Reading a nanobody interface with the co-chaperone HscB

The target is the co-chaperone HscB C-terminal oligomerisation domain-containing protein from Rhizoctonia solani, or possibly one domain of it: MPGPPNQSVQKDKAAAANYSSFVNKGYETLKSPLRRAEYLLSLRGTEMGETDSLEDQHFIMEIMDTRESVEEAESRSDLEGLLADNNAQVQGEIDAISNAFDSGDLQTAKEASVRLKYRLGVTDSINARLHDM

The starting binder is a nanobody (VHH): QVQLQESGGGLEQPGGSLRLSCATSGVTSSIRILGWYRQAPGKQRELVATFTRRGRTLYADFVEGRFTISRDNAKNTVYLQMNGLRPEDTAVYYCHAEAWGSSGYWSEDYWGQGTQVTVSS

Here is the predicted structure of the unmutated complex.
């Protein structure tokens, strides 16, 4: 009699259900989804790691360009536009994490979680500049 | 909107050199990242080199120091100097830009039509 053949899939589905309960609480919920994803990935022995691939390096260049745009912004309107775009990117990564957990794809969940972490750092930078205006 | 037009491709022998040019026009102040991709027949398009507005560069490992990306802001032109050409460099080379789109807040990709580089042994 075969054992439960997809225990990782069953664990991943439980992880996805837990993840969904965090998604609907606004900006603080966005930070909570990252912490939840990090915890669930750690349960599988998966860590959010350094970026080594060419694709990851290109993403870092995009993030650095965005941070430079935040530094260079001269008006509240420019910062609010950057924030709106970055918030949409954050939501896209949250959705990607949820979908990856639903399908049991822990590598995709990890990659989207790393990108989410960087995008949330951009959010913090924009909000800091808006506060100081 | 951004428009990109490549030129400078051609036939070379192994060890030869080519300089590709990409003329940029339109709302070029919206460009965030510029670069070059290539696509050999039957293969996926792959990154060759990019740079940011402040001059940070990224090269694919296969470049191995043989190619240099640069720009002339006065001419709105980006260059790829290709030295030490090899048969495996044969591909269509595309200029690529990531720019803020016309709706204001979203990054969009713009591609040129491509220029053929052929390196025959």
């Amino acid at each position: 009699m075969p054992g439960p053949p997809n225990q990782s899939v069953q664990k991943d589905k439980a992880a996805a259900a837990n993840y969904s309960s965090f998604v609907n609480k606004g900006y603080e919920t966005l930070k909570s989804p990252l912490r939840r994803a990090e915890y669930l990935l750690s349960l599988r022995g998966t860590e959010m790691g350094e970026t080594d691939s060419l694709e990851d390096q290109h993403f870092i260049m995009e993030i650095m360009d965005t941070r430079e745009s935040v530094e260079e912004a001269e008006s509240r309107s420019d910062l609010e536009g950057l924030l709106a775009d970055n918030n949409a990117q954050v939501q896209g990564e949250i959705d990607a994490i949820s979908n990856a957990f639903d399908s049991g794809d822990l590598q995709t969940a990890k990659e989207a979680s790393v990108r989410l972490k960087y995008r949330l750092g951009v959010t913090d930078s924009i909000n800091a500049r808006l506060h100081d205006m | 909107q951004v428009q990109l037009q490549e030129s400078g491709g051609g036939l070379e022998q192994p060890g030869g050199s080519l300089r590709l040019s990409c003329a940029t026009s339109g709302v070029t102040s919206s460009i965030r990242i510029l670069g070059w991709y290539r696509q050999a027949p039957g293969k996926q398009r792959e990154l060759v080199a990019t740079f940011t507005r402040r001059g940070r560069t990224l090269y694919a490992d296969f470049v191995e120091g043989r190619f240099t990306i640069s720009r002339d802001n006065a001419k709105n032109t980006v260059y790829l100097q290709m030295n030490g050409l090899r048969p495996e460099d044969t591909a269509v080379y595309y200029c690529h830009a990531e720019a803020w789109g016309s709706s204001g807040y979203w990054s969009e990709d713009y591609w040129g039509q491509g220029t053929q580089v052929t390196v025959s042994s």

The site is helical. One stretch of the target runs from L54, Q57, H58 and M61 into an acidic band formed by E62, D65, E68 and E72, and a second includes D78, G81, L82, D85 and A88. The nanobody meets the first mostly with CDR1 and CDR2, and the second with CDR3. Residues are numbered sequentially along each chain, not by an antibody scheme.

All structures here are computed, so every effect on binding is a prediction and not a measurement. Each variant is made from the best design so far, the parent, and compared with it.

We begin with binder L58, in CDR2, which rests against the target's L54, Q57, H58 and M61. How would you characterise the binding outcome of L58→E?

Result: Greatly impaired binding is predicted. The variant cannot be placed reliably on the target, so its contacts are unknown. A carboxylate probably pays heavily for shedding water against this partly hydrophobic patch. The parent keeps its leucine.

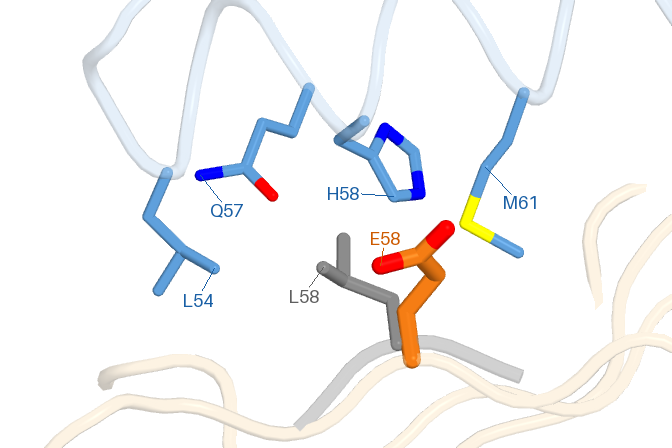
L58→E laid onto the parent's pose near target L54, Q57, H58 and M61, with the old side chain gray, the new one orange and target residues blue. Dashes in these pictures mark polar contacts in a single prediction; the description keeps to bonds found in a majority of the models.

Take the same leucine, with the same four neighbours, and give it a positive charge. What's the binding verdict on L58→R?

Result: Unfavorable, with much weaker predicted binding and again no dependable pose. Since both charges fare badly, the likely problem is the loss of a compact hydrophobic side chain. Leucine stays.

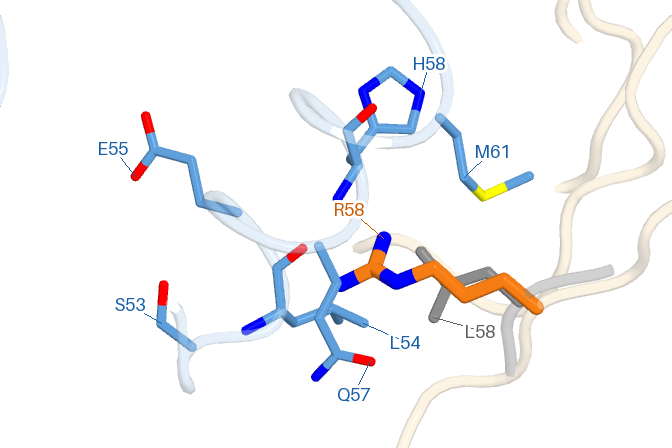
L58→R laid onto the parent's pose, with target L54, Q57, H58 and M61 among the residues drawn.

Binder I33, in CDR1, lies against the target's M61 and E62. Could you say whether the binder attaches better after I33→N?

Result: No, it is predicted to attach far less well, and its position becomes uncertain. Asparagine is not much smaller than isoleucine, but its amide needs hydrogen bonds and presumably makes a poor cover for methionine. The mutation is dropped.

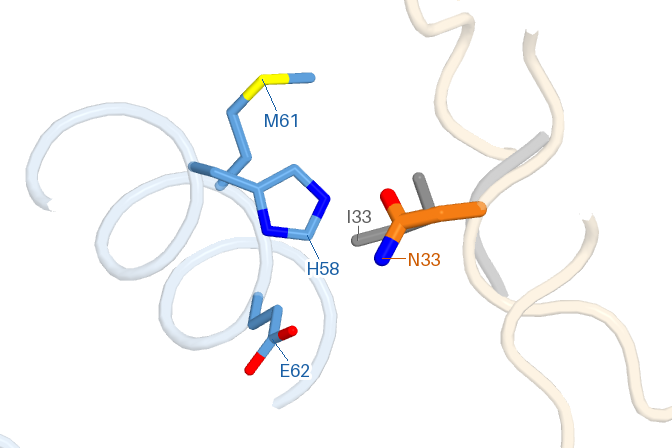
I33→N laid onto the parent's pose beside target H58, M61 and E62.

Binder R56, in CDR2, touches the target's M64 and forms a salt bridge with E68. Evaluate R56→F: better binder, worse binder, or equivalent?

Result: Better binder, by prediction. F56 keeps the contact with M64 and gives up the salt bridge. A nonpolar side chain may suit the methionine better, and the bridge may have been worth little, since the binder's R54 also reaches E68. This variant becomes the parent.

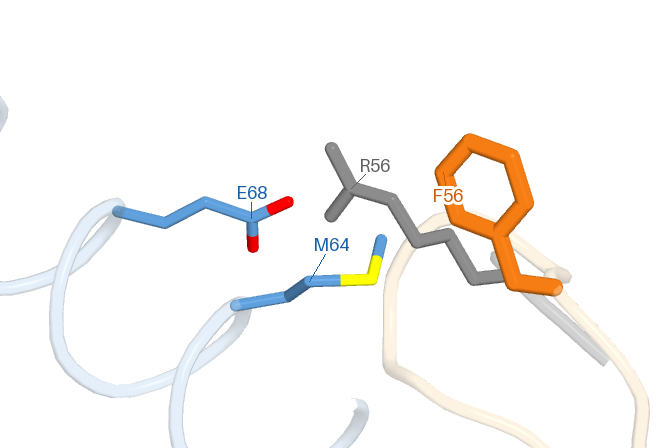
R56→F with target M64 and E68.

In CDR2, binder T52 contacts the target's M61, while L58 still covers L54, Q57, H58 and M61. What is the binding outcome of T52→S/L58→R?

Result: Binding is predicted to be severely impaired, and no trustworthy complex emerges. L58→R was already very damaging alone, so it could explain the whole loss, and we learn little about the serine. Neither mutation is kept.

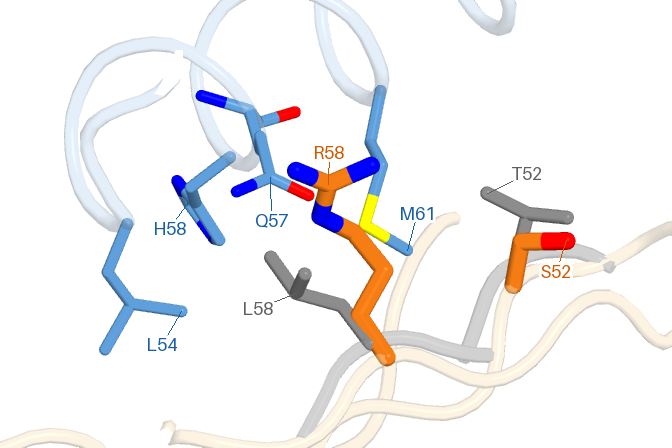
T52→S/L58→R laid onto the parent's pose near target L54, Q57, H58 and M61.

Binder T50, also in CDR2, only grazes the target's H58 and M61, the two of which L58 touches as well. What's the verdict on T50→V/L58→R?

Result: Unfavorable, with far weaker binding expected. The placement is too uncertain to read. Arginine at 58 is again the likely cause, and whatever the valine does, it does not compensate. The parent is unchanged.

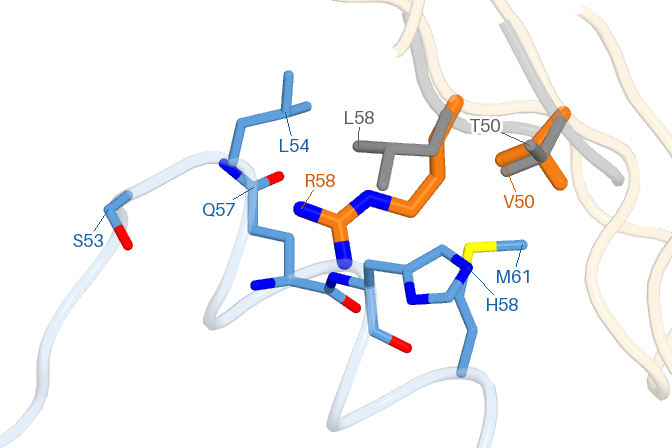
T50→V/L58→R laid onto the parent's pose, showing target S53, L54, Q57, H58 and M61.

Binder E98, in CDR3, sits against the target's E62, bringing two negative charges close together. With T50 still just brushing H58 and M61, does the binder attach better after T50→V/E98→H?

Result: No, the prediction is that it attaches much less well, with no clear binding position. Removing a like-charge pair would ordinarily be expected to help, and this variant alone cannot tell us which mutation does the harm. Both are set aside.

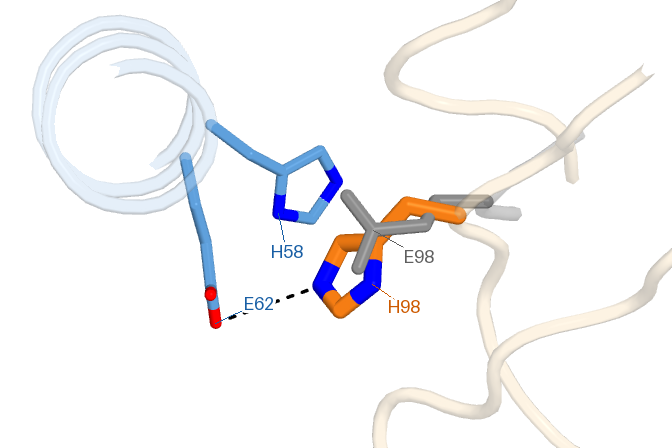
E98→H, one of the variant's two mutations, with target H58 and E62.

Binder Y105, in CDR3, lies over the target's G81, and L58 sits on the patch from L54 to M61. Is L58→D/Y105→H a better binder, a worse binder, or equivalent?

Result: A far worse binder in the model, and one without a settled pose. Aspartate is another charge at 58 and probably suffers as glutamate does. The histidine's share cannot be separated out, and the parent stands.

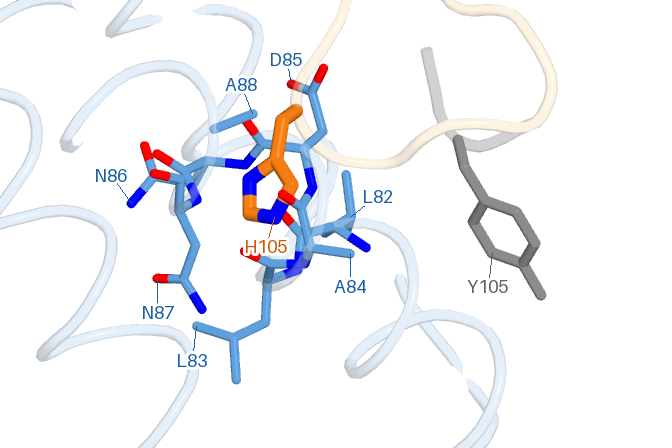
Y105→H, from the variant laid onto the parent's pose, beside target residues L82 to A88.

Return to binder E98 and its close approach to the target's E62. How would you characterise E98→H on its own?

Result: Strongly impaired predicted binding. The nanobody shifts, leaving H98 in faint contact with target D65. Binder I33 trades E62 for D65, and binder Y37 and T52 gain hydrogen bonds to H58 and E68 respectively. Meanwhile binder R32 loses its hydrogen bonds to T66 and the backbone of E62.

The new contacts evidently do not repay the lost ones. E98 may help hold the loops in place despite its awkward neighbour, and it stays. This mutation could also account for the loss with T50→V/E98→H.

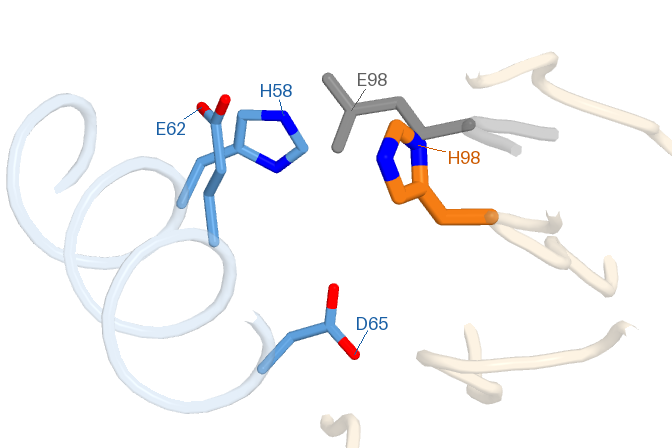
E98→H with target H58, E62 and D65.

Besides those two hydrogen bonds, R32 in the parent's CDR1 lies against target D65 and forms a salt bridge with it. Binder W106, in CDR3, contacts the target's D85 and A88. What's the verdict on R32→I/W106→E?

Result: Unfavorable, with much weaker computed binding and no reliable geometry. Isoleucine can make none of arginine's polar bonds, while glutamate replaces a broad ring with a negative charge near D85. Either could be responsible, and neither is carried forward.

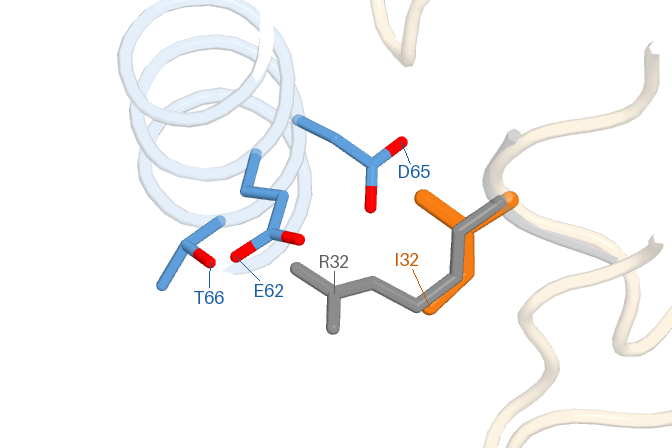
R32→I, from the variant laid onto the parent's pose, with target E62, D65 and T66.

Binder R54, in CDR2, leans on the target's E68 and pairs with its charge. Binder W100, in CDR3, rests on the target's L82. Does the binder attach better after R54→Y/W100→H?

Result: No, it is expected to attach far less well, and the model finds no convincing arrangement. The pair removes a salt bridge and puts a smaller, more polar ring beside a leucine, so there are two plausible costs. We keep the parent.

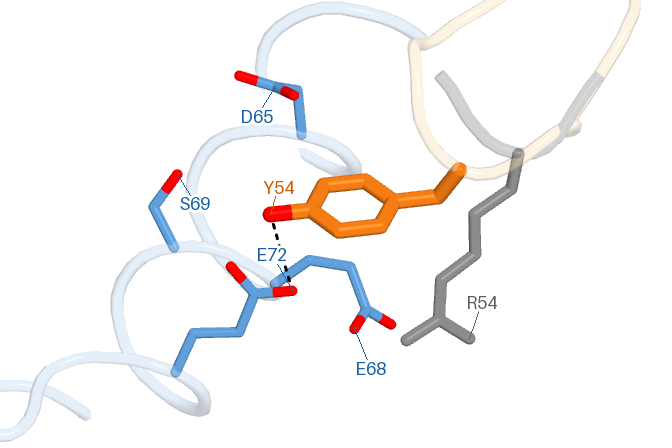
R54→Y, from the double variant, with target D65, E68, S69 and E72.

Start again from R54 on target E68 and W100 on target L82. Evaluate R54→F/W100→H: better, worse, or equivalent?

Result: A much worse binder, as predicted from a model that again leaves the pose unresolved. Omitting tyrosine's hydroxyl brings no rescue. Both variants lose the arginine and both carry H100, so the blame remains unassigned and the parent stays.

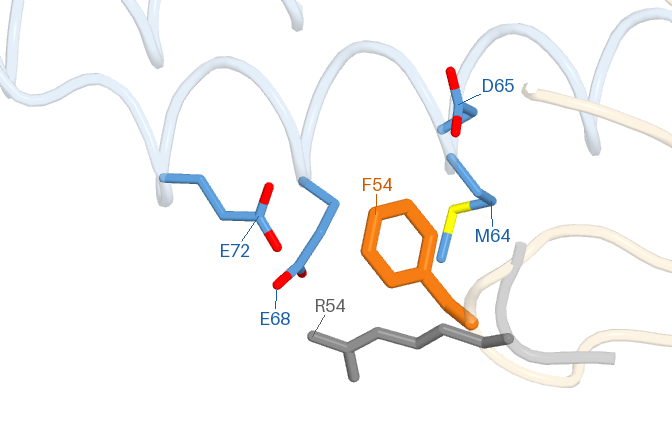
R54→F, from the double variant, with target M64, D65, E68 and E72.

Go back to binder T50, at the fringe of target H58 and M61, and binder L58, which touches those two along with L54 and Q57. What is the binding outcome of T50→V/L58→E?

Result: Heavily impaired binding is predicted, with no credible placement. This matches L58→E alone, so the charge at 58 probably masks any effect of the valine. The pair is discarded.

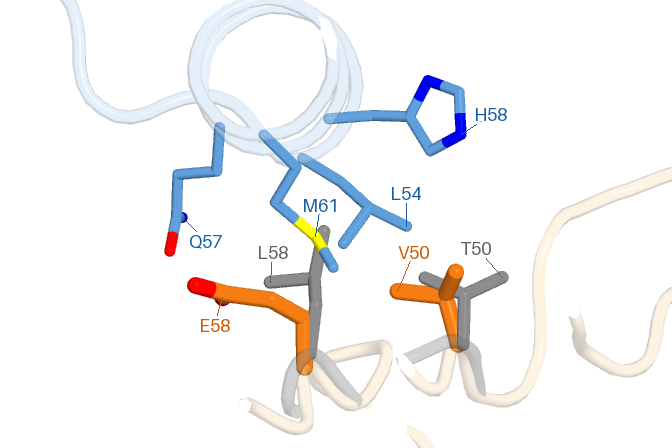
T50→V/L58→E laid onto the parent's pose near target L54, Q57, H58 and M61.

Consider the two CDR2 threonines together: binder T50 skims target H58 and M61, and binder T52 lies against M61. What's the verdict on T50→V/T52→S?

Result: Favorable, with much stronger predicted binding. V50 now sits firmly against M61 and S52 keeps its contact there, while binder L58 no longer touches that methionine. Valine replaces threonine's hydroxyl with a methyl group, and serine removes a methyl, so the pair may give M61 a more hydrophobic, better fitting seat.

Neither mutation has been tested alone, so they share the credit. Notice that each appeared earlier only beside a mutation that was damaging by itself. This variant becomes the parent.

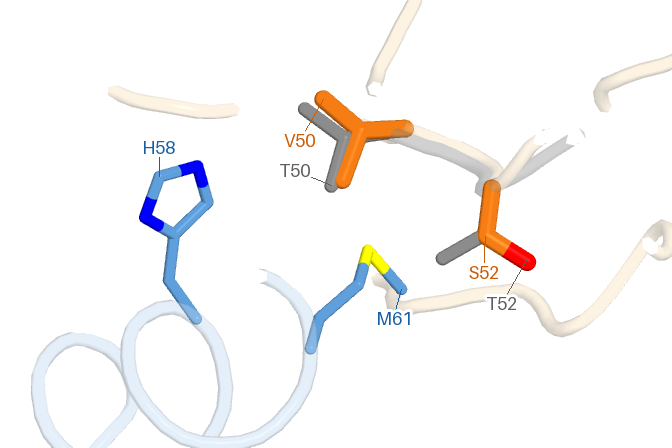
T50→V/T52→S with target H58 and M61.

In this parent, binder R32 retains its salt bridge to target D65 and its hydrogen bonds to T66 and the E62 backbone. Binder Y105 spreads across the target's D78, G81 and L82. Does the binder attach better after R32→H/Y105→T?

Result: No, it is modelled as attaching far less well, in no well-defined position. Histidine is shorter than arginine and mostly neutral, and threonine offers much less surface than tyrosine. Either loss could matter, and both original residues remain.

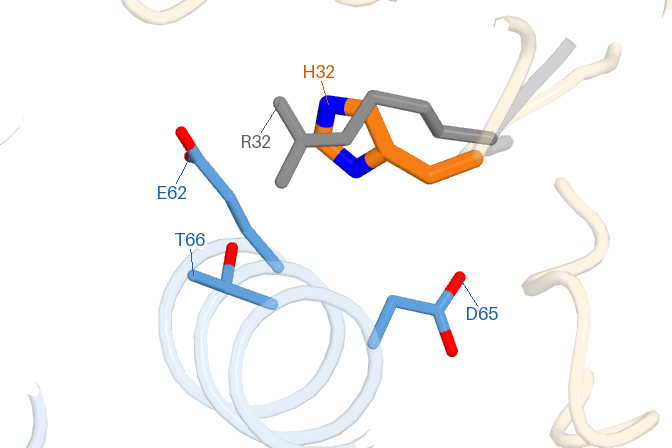
R32→H, from the double variant, with target E62, D65 and T66.

Binder F56, which earlier lay against target M64, now makes only a glancing contact with M61. Evaluate F56→V: better binder, worse binder, or equivalent?

Result: Equivalent, within this prediction. V56 grazes M61 just as the phenylalanine does, suggesting that the ring contributes little in this pose. The earlier gain at 56 may have owed as much to removing arginine as to adding a ring, though the contacts do not settle that. The parent keeps F56.

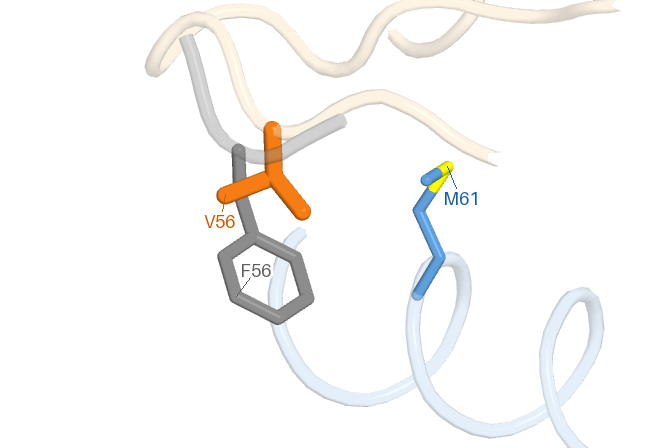
F56→V with target M61.

The best design overall carries T50→V/T52→S/R56→F. It is predicted to bind far better than the starting nanobody, with moderate confidence in the modelled interface.

Its sequence is: QVQLQESGGGLEQPGGSLRLSCATSGVTSSIRILGWYRQAPGKQRELVAVFSRRGFTLYADFVEGRFTISRDNAKNTVYLQMNGLRPEDTAVYYCHAEAWGSSGYWSEDYWGQGTQVTVSS

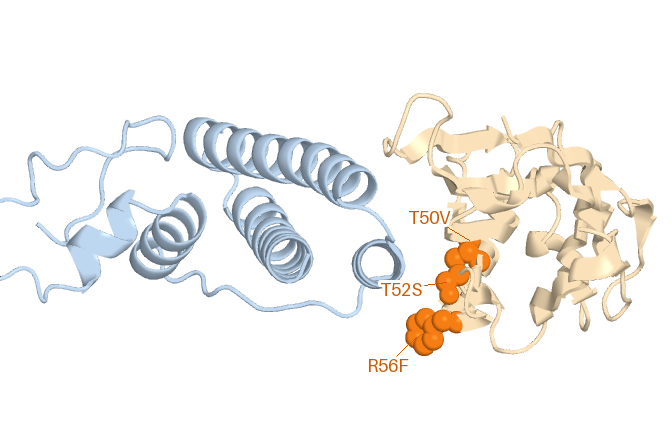
The whole final complex, with the target pale blue, the binder pale orange and the side chains that differ from the start as orange spheres.

So what does this target want from a binder? The predictions favor a close, uncharged fit around its M61, supplied by binder I33, V50 and S52, with leucine at 58 covering target L54, Q57 and H58 and framework L47 alongside. They disfavor either charge at 58 and a polar amide at 33. At 56, phenylalanine is preferred to arginine, and valine serves about as well in the final design.

Along the acidic band, the favored design keeps arginines: R32 to target D65, R53 to D65 and E72, and R54 to E68. Over the stretch from D78 to A88 it keeps the large aromatics W100, Y105 and W106. The support for these is less direct, since R53 was never changed and the others were changed only in pairs. Finally, the predictions favor glutamate over histidine at 98 despite the nearby E62, so an apparent charge conflict is best judged by what happens to the whole pose when it is removed.